Client: The target is profilin-1 from Caenorhabditis elegans: MSGWNAYIDTMTAAAPSIKRCAIVGAADGSVWARTEADNVFKASEEELKTFVALFNDVTQVPAKGADIEGVHYVVPRTEESLIFGKKENTGFFAVKTKSAVLIAVYEGPNEVAAQVRKAVESMQTYLNNAGY

The starting nanobody is: EVQLVESGGGLVQPGGSLTLSCAASGFTFDDYALAWYRQAPGKKRELVAGISSGGDTVYMDSVKGRFTISRDNAKNSVYLQMNSLRAEDTAVYYCAAPLEPPSGYGFDYWGQGTLVTVSS

Predicted complex (target, then binder):
Amino acid sequence: MSGWNAYIDTMTAAAPSIKRCAIVGAADGSVWARTEADNVFKASEEELKTFVALFNDVTQVPAKGADIEGVHYVVPRTEESLIFGKKENTGFFAVKTKSAVLIAVYEGPNEVAAQVRKAVESMQTYLNNAGY
Amino acid sequence: EVQLVESGGGLVQPGGSLTLSCAASGFTFDDYALAWYRQAPGKKRELVAGISSGGDTVYMDSVKGRFTISRDNAKNSVYLQMNSLRAEDTAVYYCAAPLEPPSGYGFDYWGQGTLVTVSS
């Protein structure tokens, strides 16, 4: 998965408020790339398997919320390929491509959230166009 | 017309309790998550508590164990029970809904707010 780390760097550079992020397999939640070192994305394989399965029916997610890195978020709304969660001054965006789910955890106000969404959706589009 | 109308704010002593209420109209209340935000003078609004359409909850760490969010879908209302109040809880409290984000995602529609003052 050596080339996937470049996509992590691209997303974090595009939206500096992203604290941690990952690219995981849509079928099984396997980690293709993630932030490392001081900002390690720390979700277990079992948690990621559960998380990516939310995309099988996004309409059910707002009723239940979502968990990432052991943190529970309220999900205000979803879109067909997008899940967004909030807790305190933090949140996440997750988007699905053909083969992957991109997850970005950020801190900041709603203005920051728009930048994070733009960063992950730009990468979603790129990966979909590349066949992923 | 969408309306969120907060009530129940007031002056209370440290250690006291208040219940805030938010009456909602103009949208299908049962389908939406609701939240309470607060804004202290000179500070940014912060998410205090949220409740999903299915009743699942989230809280900011500083209020966990002291505040309880709940909803009554029959009355189109969301509540914030505030116990063990502290001076730092002094703020205008806003009820919020995620009806249409203009520039981002979150709870992007809110009412006029209700003032809570915690002071001896």
């Amino acid at each position: 998965m050596s080339g996937w780390n470049a996509y992590i760097d691209t997303m974090t550079a595009a939206a500096p408020s992203i604290k941690r992020c990952a690219i995981v397999g849509a079928a099984d939640g396997s980690v293709w790339a993630r932030t490392e070192a001081d900002n390690v994305f720390k979700a277990s394989e079992e948690e990621l398997k559960t998380f990516v399965a939310l995309f099988n029916d996004v309409t059910q997610v707002p009723a239940k919320g979502a968990d990432i890195e052991g943190v529970h978020y309220v999900v205000p709304r979803t879109e067909e390929s997008l899940i967004f969660g909030k807790k305190e001054n933090t949140g996440f965006f997750a988007v699905k491509t053909k083969s992957a789910v991109l997850i970005a955890v950020y801190e900041g106000p709603n203005e920051v959230a728009a930048q994070v969404r733009k960063a992950v959706e730009s990468m979603q589009t790129y990966l979909n166009n590349a066949g992923y | 017309e969408v309306q969120l109308v907060e009530s129940g704010g007031g002056l209370v002593q440290p250690g006291g309790s208040l219940t805030l209420s938010c009456a909602a109209s103009g949208f299908t209340f049962d389908d939406y998550a609701l939240a309470w935000y607060r804004q202290a003078p000179g500070k940014k609004r912060e998410l205090v508590a949220g409740i999903s359409s299915g009743g699942d909850t989230v809280y900011m760490d500083s209020v966990k164990g002291r505040f309880t969010i709940s909803r009554d879908n029959a009355k189109n209302s969301v509540y914030l029970q505030m116990n063990s109040l502290r001076a730092e809880d002094t703020a205008v409290y806003y009820c919020a809904a995620p009806l249409e984000p203009p520039s981002g995602y979150g709870f992007d529609y809110w009412g006029q707010g209700t003032l809570v003052t915690v002071s001896s």

Consultant: Every structure and binding outcome here comes from prediction, not measurement.

Client: Numbering sequentially along each chain, the first candidate is V58I, in the binder's CDR2.

Consultant: It is predicted to bind just as poorly as the start. Neither can be placed reliably on the target, so the starting design remains our template.

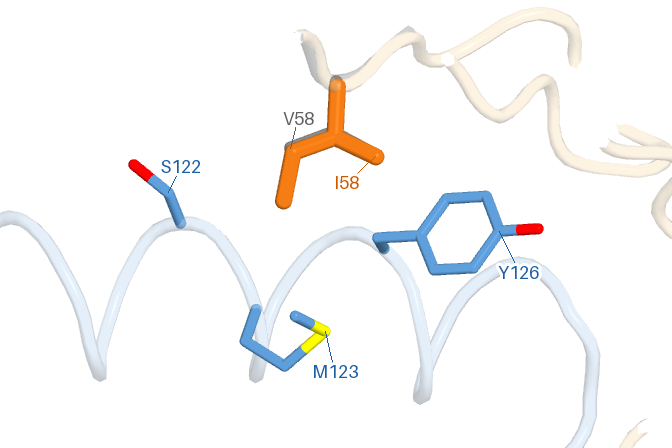
V58I near target Ser122, Met123 and Tyr126, with the old binder overlaid on the new pose (old side chain gray, new orange, target blue). In every panel, a dashed line is a polar contact in that particular model; the text goes by what most predictions agree on, which may be fewer bonds.

Client: What about D30R in CDR1, with L99K, E100P and S103E in CDR3?

Consultant: The modelled interface improves greatly, making this the template. A credible pose appears, with binder Lys99 and Glu103 hydrogen-bonding to target Arg77 through their backbones. Pro100 only grazes that arginine, and Arg30 has no stable partner. The swaps may shape CDR3 to present its backbone, but none can be credited individually.

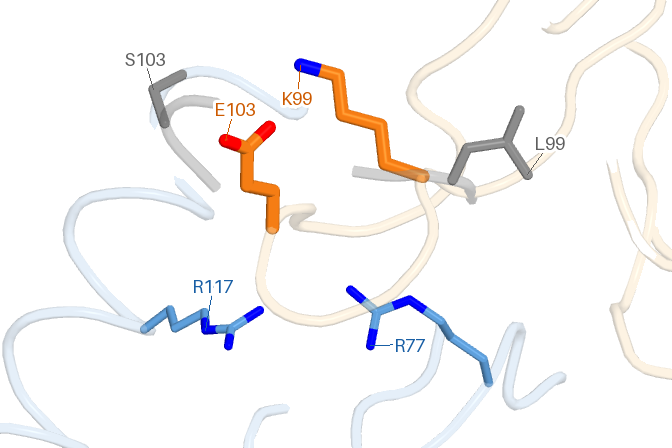
S103E and L99K near target Arg77 and Arg117, with the old binder overlaid on the new pose.

Client: Next come R30D and A33P, both in CDR1.

Consultant: Predicted binding is far worse, and the pose becomes uncertain. Binder Ala33 rests against target Pro76 and shares a backbone hydrogen bond with it. Proline lacks the amide hydrogen for that bond, a plausible cause, though R30D may contribute.

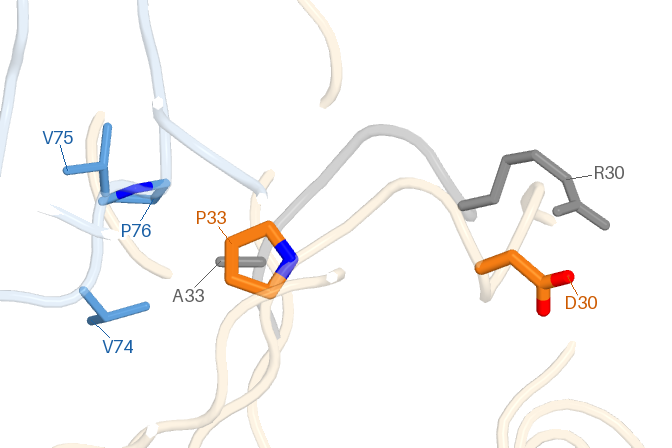
A33P and R30D, with target Val74, Val75 and Pro76.

Client: And R30D with P102T in CDR3?

Consultant: This candidate is much less likely to bind, by the model, and has no dependable placement. In the template, binder Pro102 offers its backbone to target Arg117. Threonine might loosen that turn, but its effect can't be separated from R30D.

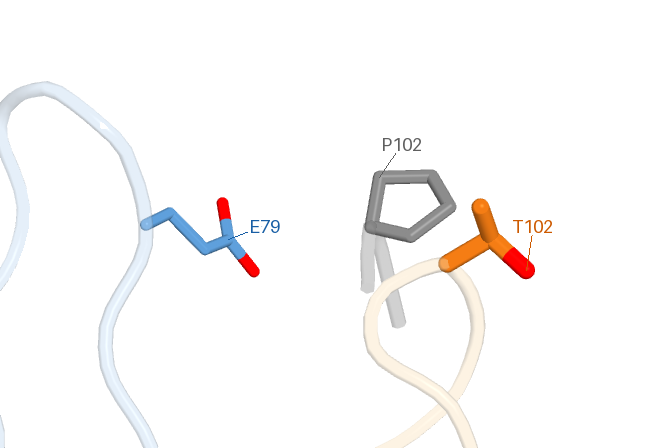
P102T beside target Glu79.

Client: What does G54I do in CDR2?

Consultant: The modelled interaction gets weaker. Binder Gly54 brushes target Pro62 and Ala63, whereas isoleucine leaves no trustworthy pose. A bulky, branched side chain probably fits this turn poorly.

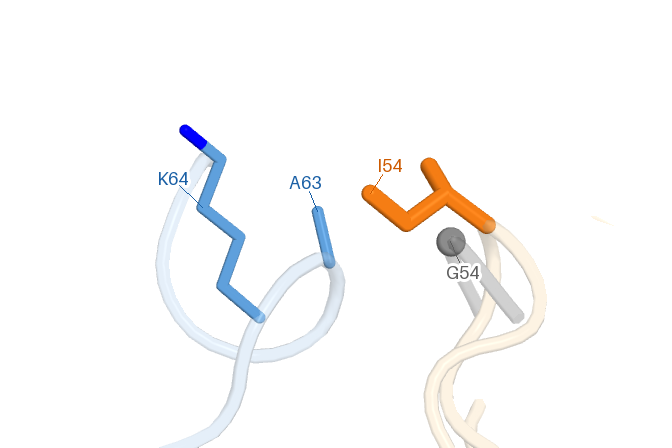
G54I beside target Ala63 and Lys64.

Client: How about R30D with A97T, at the base of CDR3?

Consultant: The modelled interface deteriorates sharply, leaving no clear pose. Neither original residue steadily touches the target, so the contacts don't explain the loss.

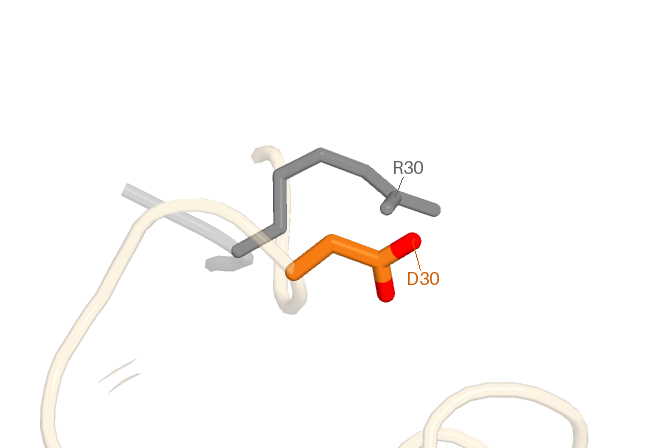
R30D, with no target residue close enough to draw.

Client: Now S52G in CDR2 and P100E in CDR3.

Consultant: This is predicted to bind far better and becomes the template. Binder position 52 gives up its hydrogen bond to the backbone of target Ala63, but binder Ser53 now settles against target Pro62, and Asp56 against target His72. Position 100 skims target Arg77 either way. Glycine may let CDR2 sit closer, although the swaps aren't tested separately.

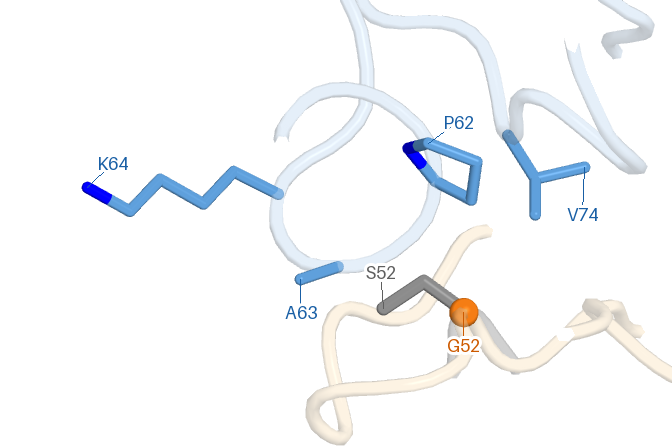
S52G among target Pro62, Ala63, Lys64 and Val74.

Client: What of Y32W in CDR1, plus D56S, V58N and Y59W in CDR2?

Consultant: The model makes binding less likely. Binder Tyr32 lies against target Arg77, while Trp32 merely grazes Pro76. Asn58 bonds to the target backbone at His72 and Lys86 but loses valine's packing against His72 and Tyr73. Ser56 and Trp59 preserve their predecessors' hydrogen bonds, and binder Ser53 loses its packing on target Pro62. Lost packing may outweigh the added hydrogen bonds.

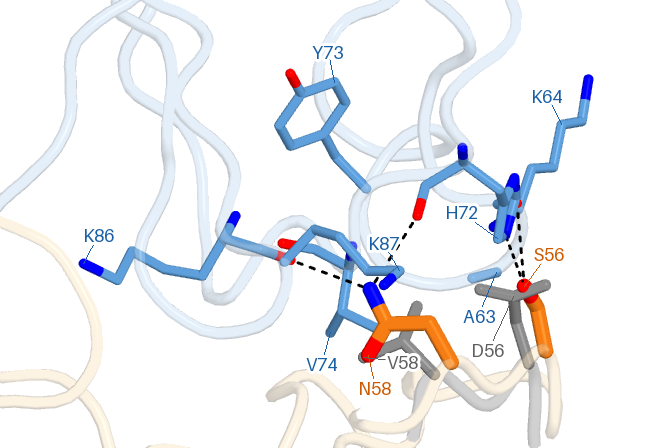
V58N and D56S, with target Lys64, His72, Tyr73, Val74, Lys86 and Lys87.

Client: Take G55Y and V58H in CDR2, with P102W and Y105E in CDR3.

Consultant: The modelled interaction gets much weaker, with no reliable pose. In the template, binder Val58 nestles against target His72, Tyr73, Val74 and Lys87, and Tyr105 covers the target helix at Ala113, Ala114 and Arg117. More polar replacements may suit those surfaces poorly, and the added bulk at 55 and 102 could also hurt.

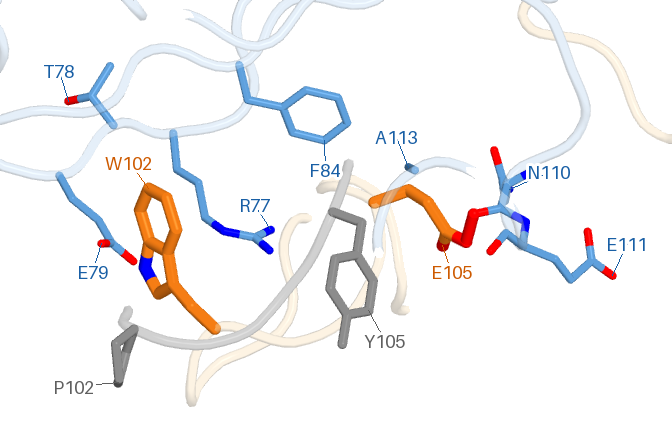
Y105E and P102W, with target Arg77, Glu79, Phe84, Asn110 and Ala113.

Client: What happens with R30D and Y109S, at the end of CDR3?

Consultant: Predicted binding is slightly worse. Neither position holds a target contact before or after, so the reason is unclear. The small drop suggests that R30D's earlier partners caused much of those larger losses, though the template differs.

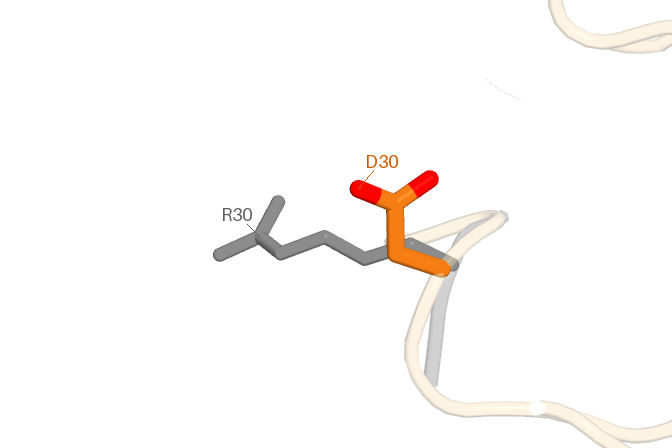
R30D, with no target residue within drawing range.

Client: Next are R30N, D31T and L34M in CDR1, with I51V and G55D in CDR2.

Consultant: The modelled interface improves slightly, and all five swaps enter the template. The contacts offer no explanation. Binder positions 31, 51 and 55 still just brush target Pro62, Val74 and Ala63, respectively, while 30 and 34 have no lasting partner.

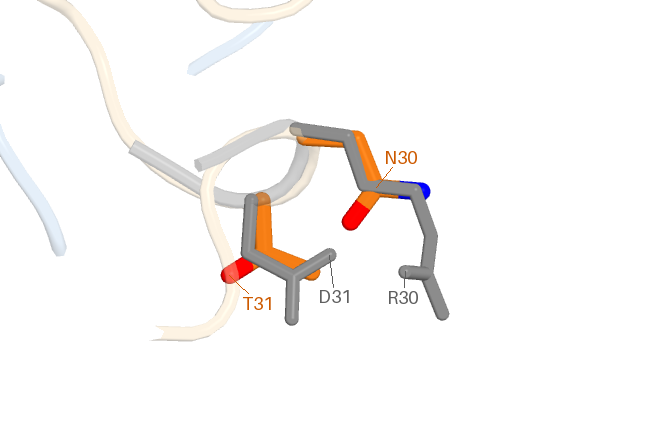
D31T and R30N, with no target residue near enough to show.

Client: And N30D and T31I in CDR1, with S53T in CDR2?

Consultant: Predicted binding is about the same, so the template stays. Like serine, binder Thr53 packs against target Pro62 and bonds to the backbones of Pro62 and Ala63, consistent with keeping a hydroxyl. Ile31 loses only a faint touch on target Pro62.

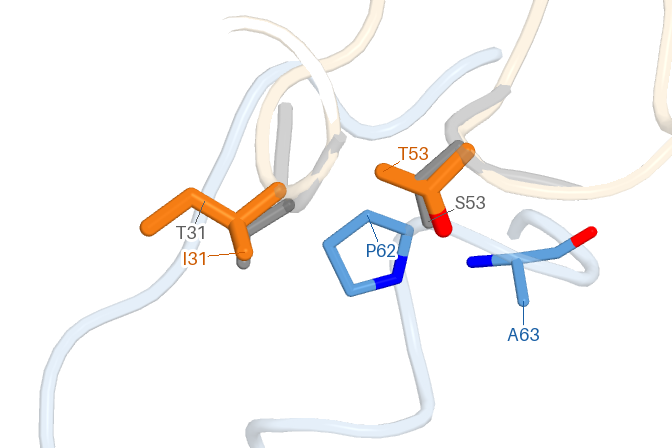
S53T and T31I, with target Pro62 and Ala63.

Client: What about K99T alone, in CDR3?

Consultant: The modelled interaction is essentially unchanged, and the template keeps lysine. Both residues reach target Arg77 through the backbone, so the positive charge appears dispensable.

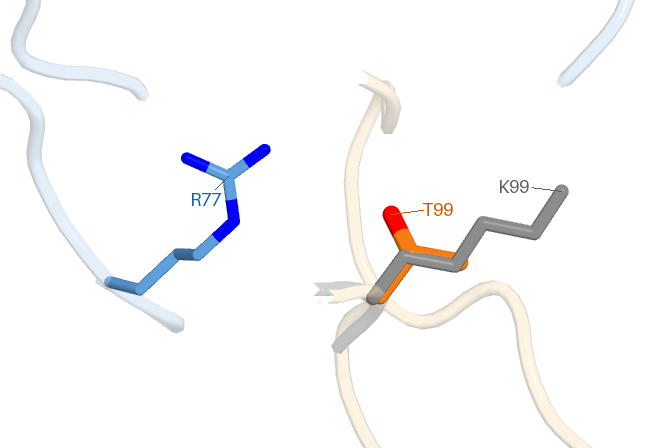
K99T beside target Arg77.

Client: How do P98F and E103Y fare in that loop?

Consultant: They are predicted to make binding far worse, and the placement becomes unreliable. Binder Pro98 fits against target Pro76 and Arg77, while Glu103's backbone bonds to that arginine. Large aromatic rings may crowd or reshape the loop, but either swap could be responsible.

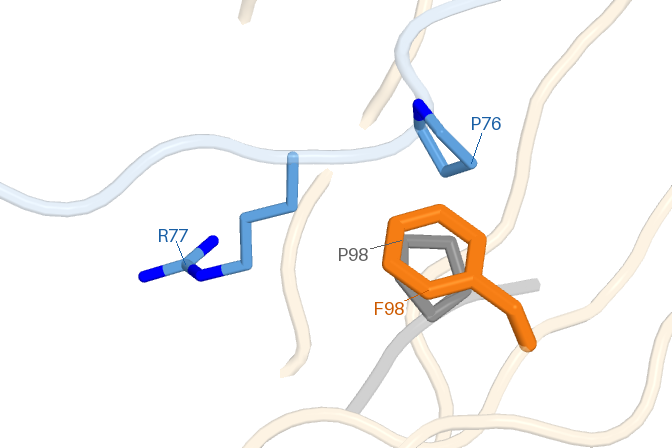
P98F beside target Pro76 and Arg77.

Client: Then S53T and G54A in CDR2, with E100S in CDR3?

Consultant: By the model, binding is about as likely as before, and the template stands. Binder Thr53 keeps serine's contacts, and Ser100 still skims target Arg77. Ala54 gains packing on target Ala63, while binder Val58 loses it on target Lys87, perhaps an even trade. Position 54 seems to accept a methyl group more readily than isoleucine's bulk.

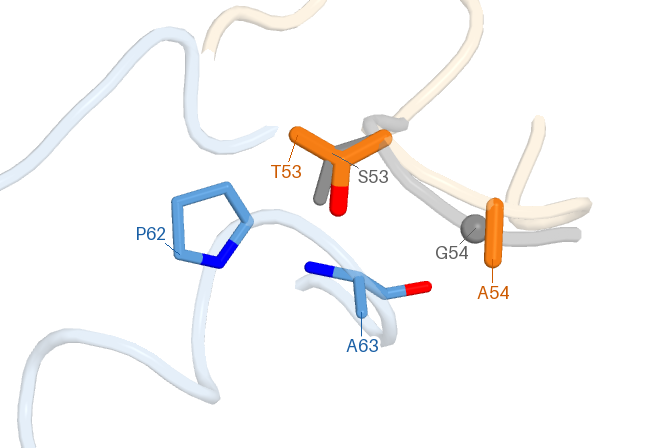
S53T and G54A, with target Pro62 and Ala63.

Client: Which design is best overall?

Consultant: The one carrying D30N, D31T, L34M, I51V, S52G, G55D, L99K and S103E, which has a confident modelled interface and is predicted to bind far better than the start: EVQLVESGGGLVQPGGSLTLSCAASGFTFNTYAMAWYRQAPGKKRELVAGVGSGDDTVYMDSVKGRFTISRDNAKNSVYLQMNSLRAEDTAVYYCAAPKEPPEGYGFDYWGQGTLVTVSS

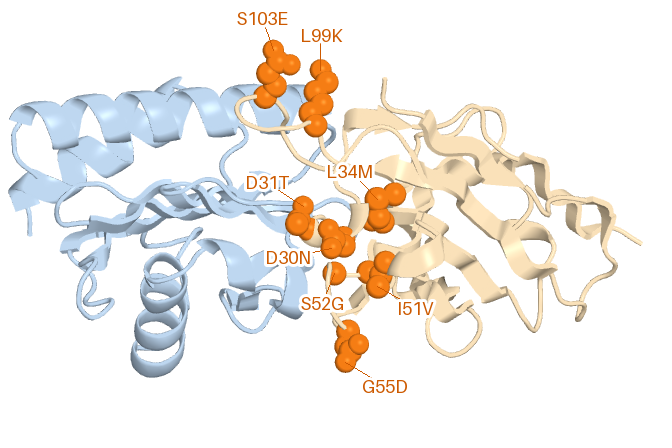
The final complex, with the target pale blue, the binder pale orange and side chains that differ from the start as orange spheres.

Client: So what does this target want from a binder?

Consultant: The predictions favor a CDR3 that presents its backbone to two target arginines: binder positions 99 and 103 to Arg77, and 102 and 104 to Arg117. Rings supply the surrounding packing, with binder Tyr32, Pro98 and Pro101 against target Arg77, Tyr105 on the helix, and Phe107 over target Val74, Pro76 and Lys86. Binder Ala33 adds a backbone bond to target Pro76.

In CDR2, they favor glycine at 52, serine or threonine at 53, glycine or alanine at 54, Asp56 against target His72, and a compact, nonpolar Val58. The framework also takes part, though no swap tests it: binder Leu47 and Met60 pack around target Glu88, and Asp61 forms a salt bridge with target Lys87.

Binder positions 30, 31, 99 and 100 appear to tolerate some variety. The predictions argue against isoleucine at 54 and, less certainly because those swaps come in groups, against proline at 33, threonine at 97, aromatics at 98 or 103, replacing Pro102, and more polar substitutes for Val58 or Tyr105.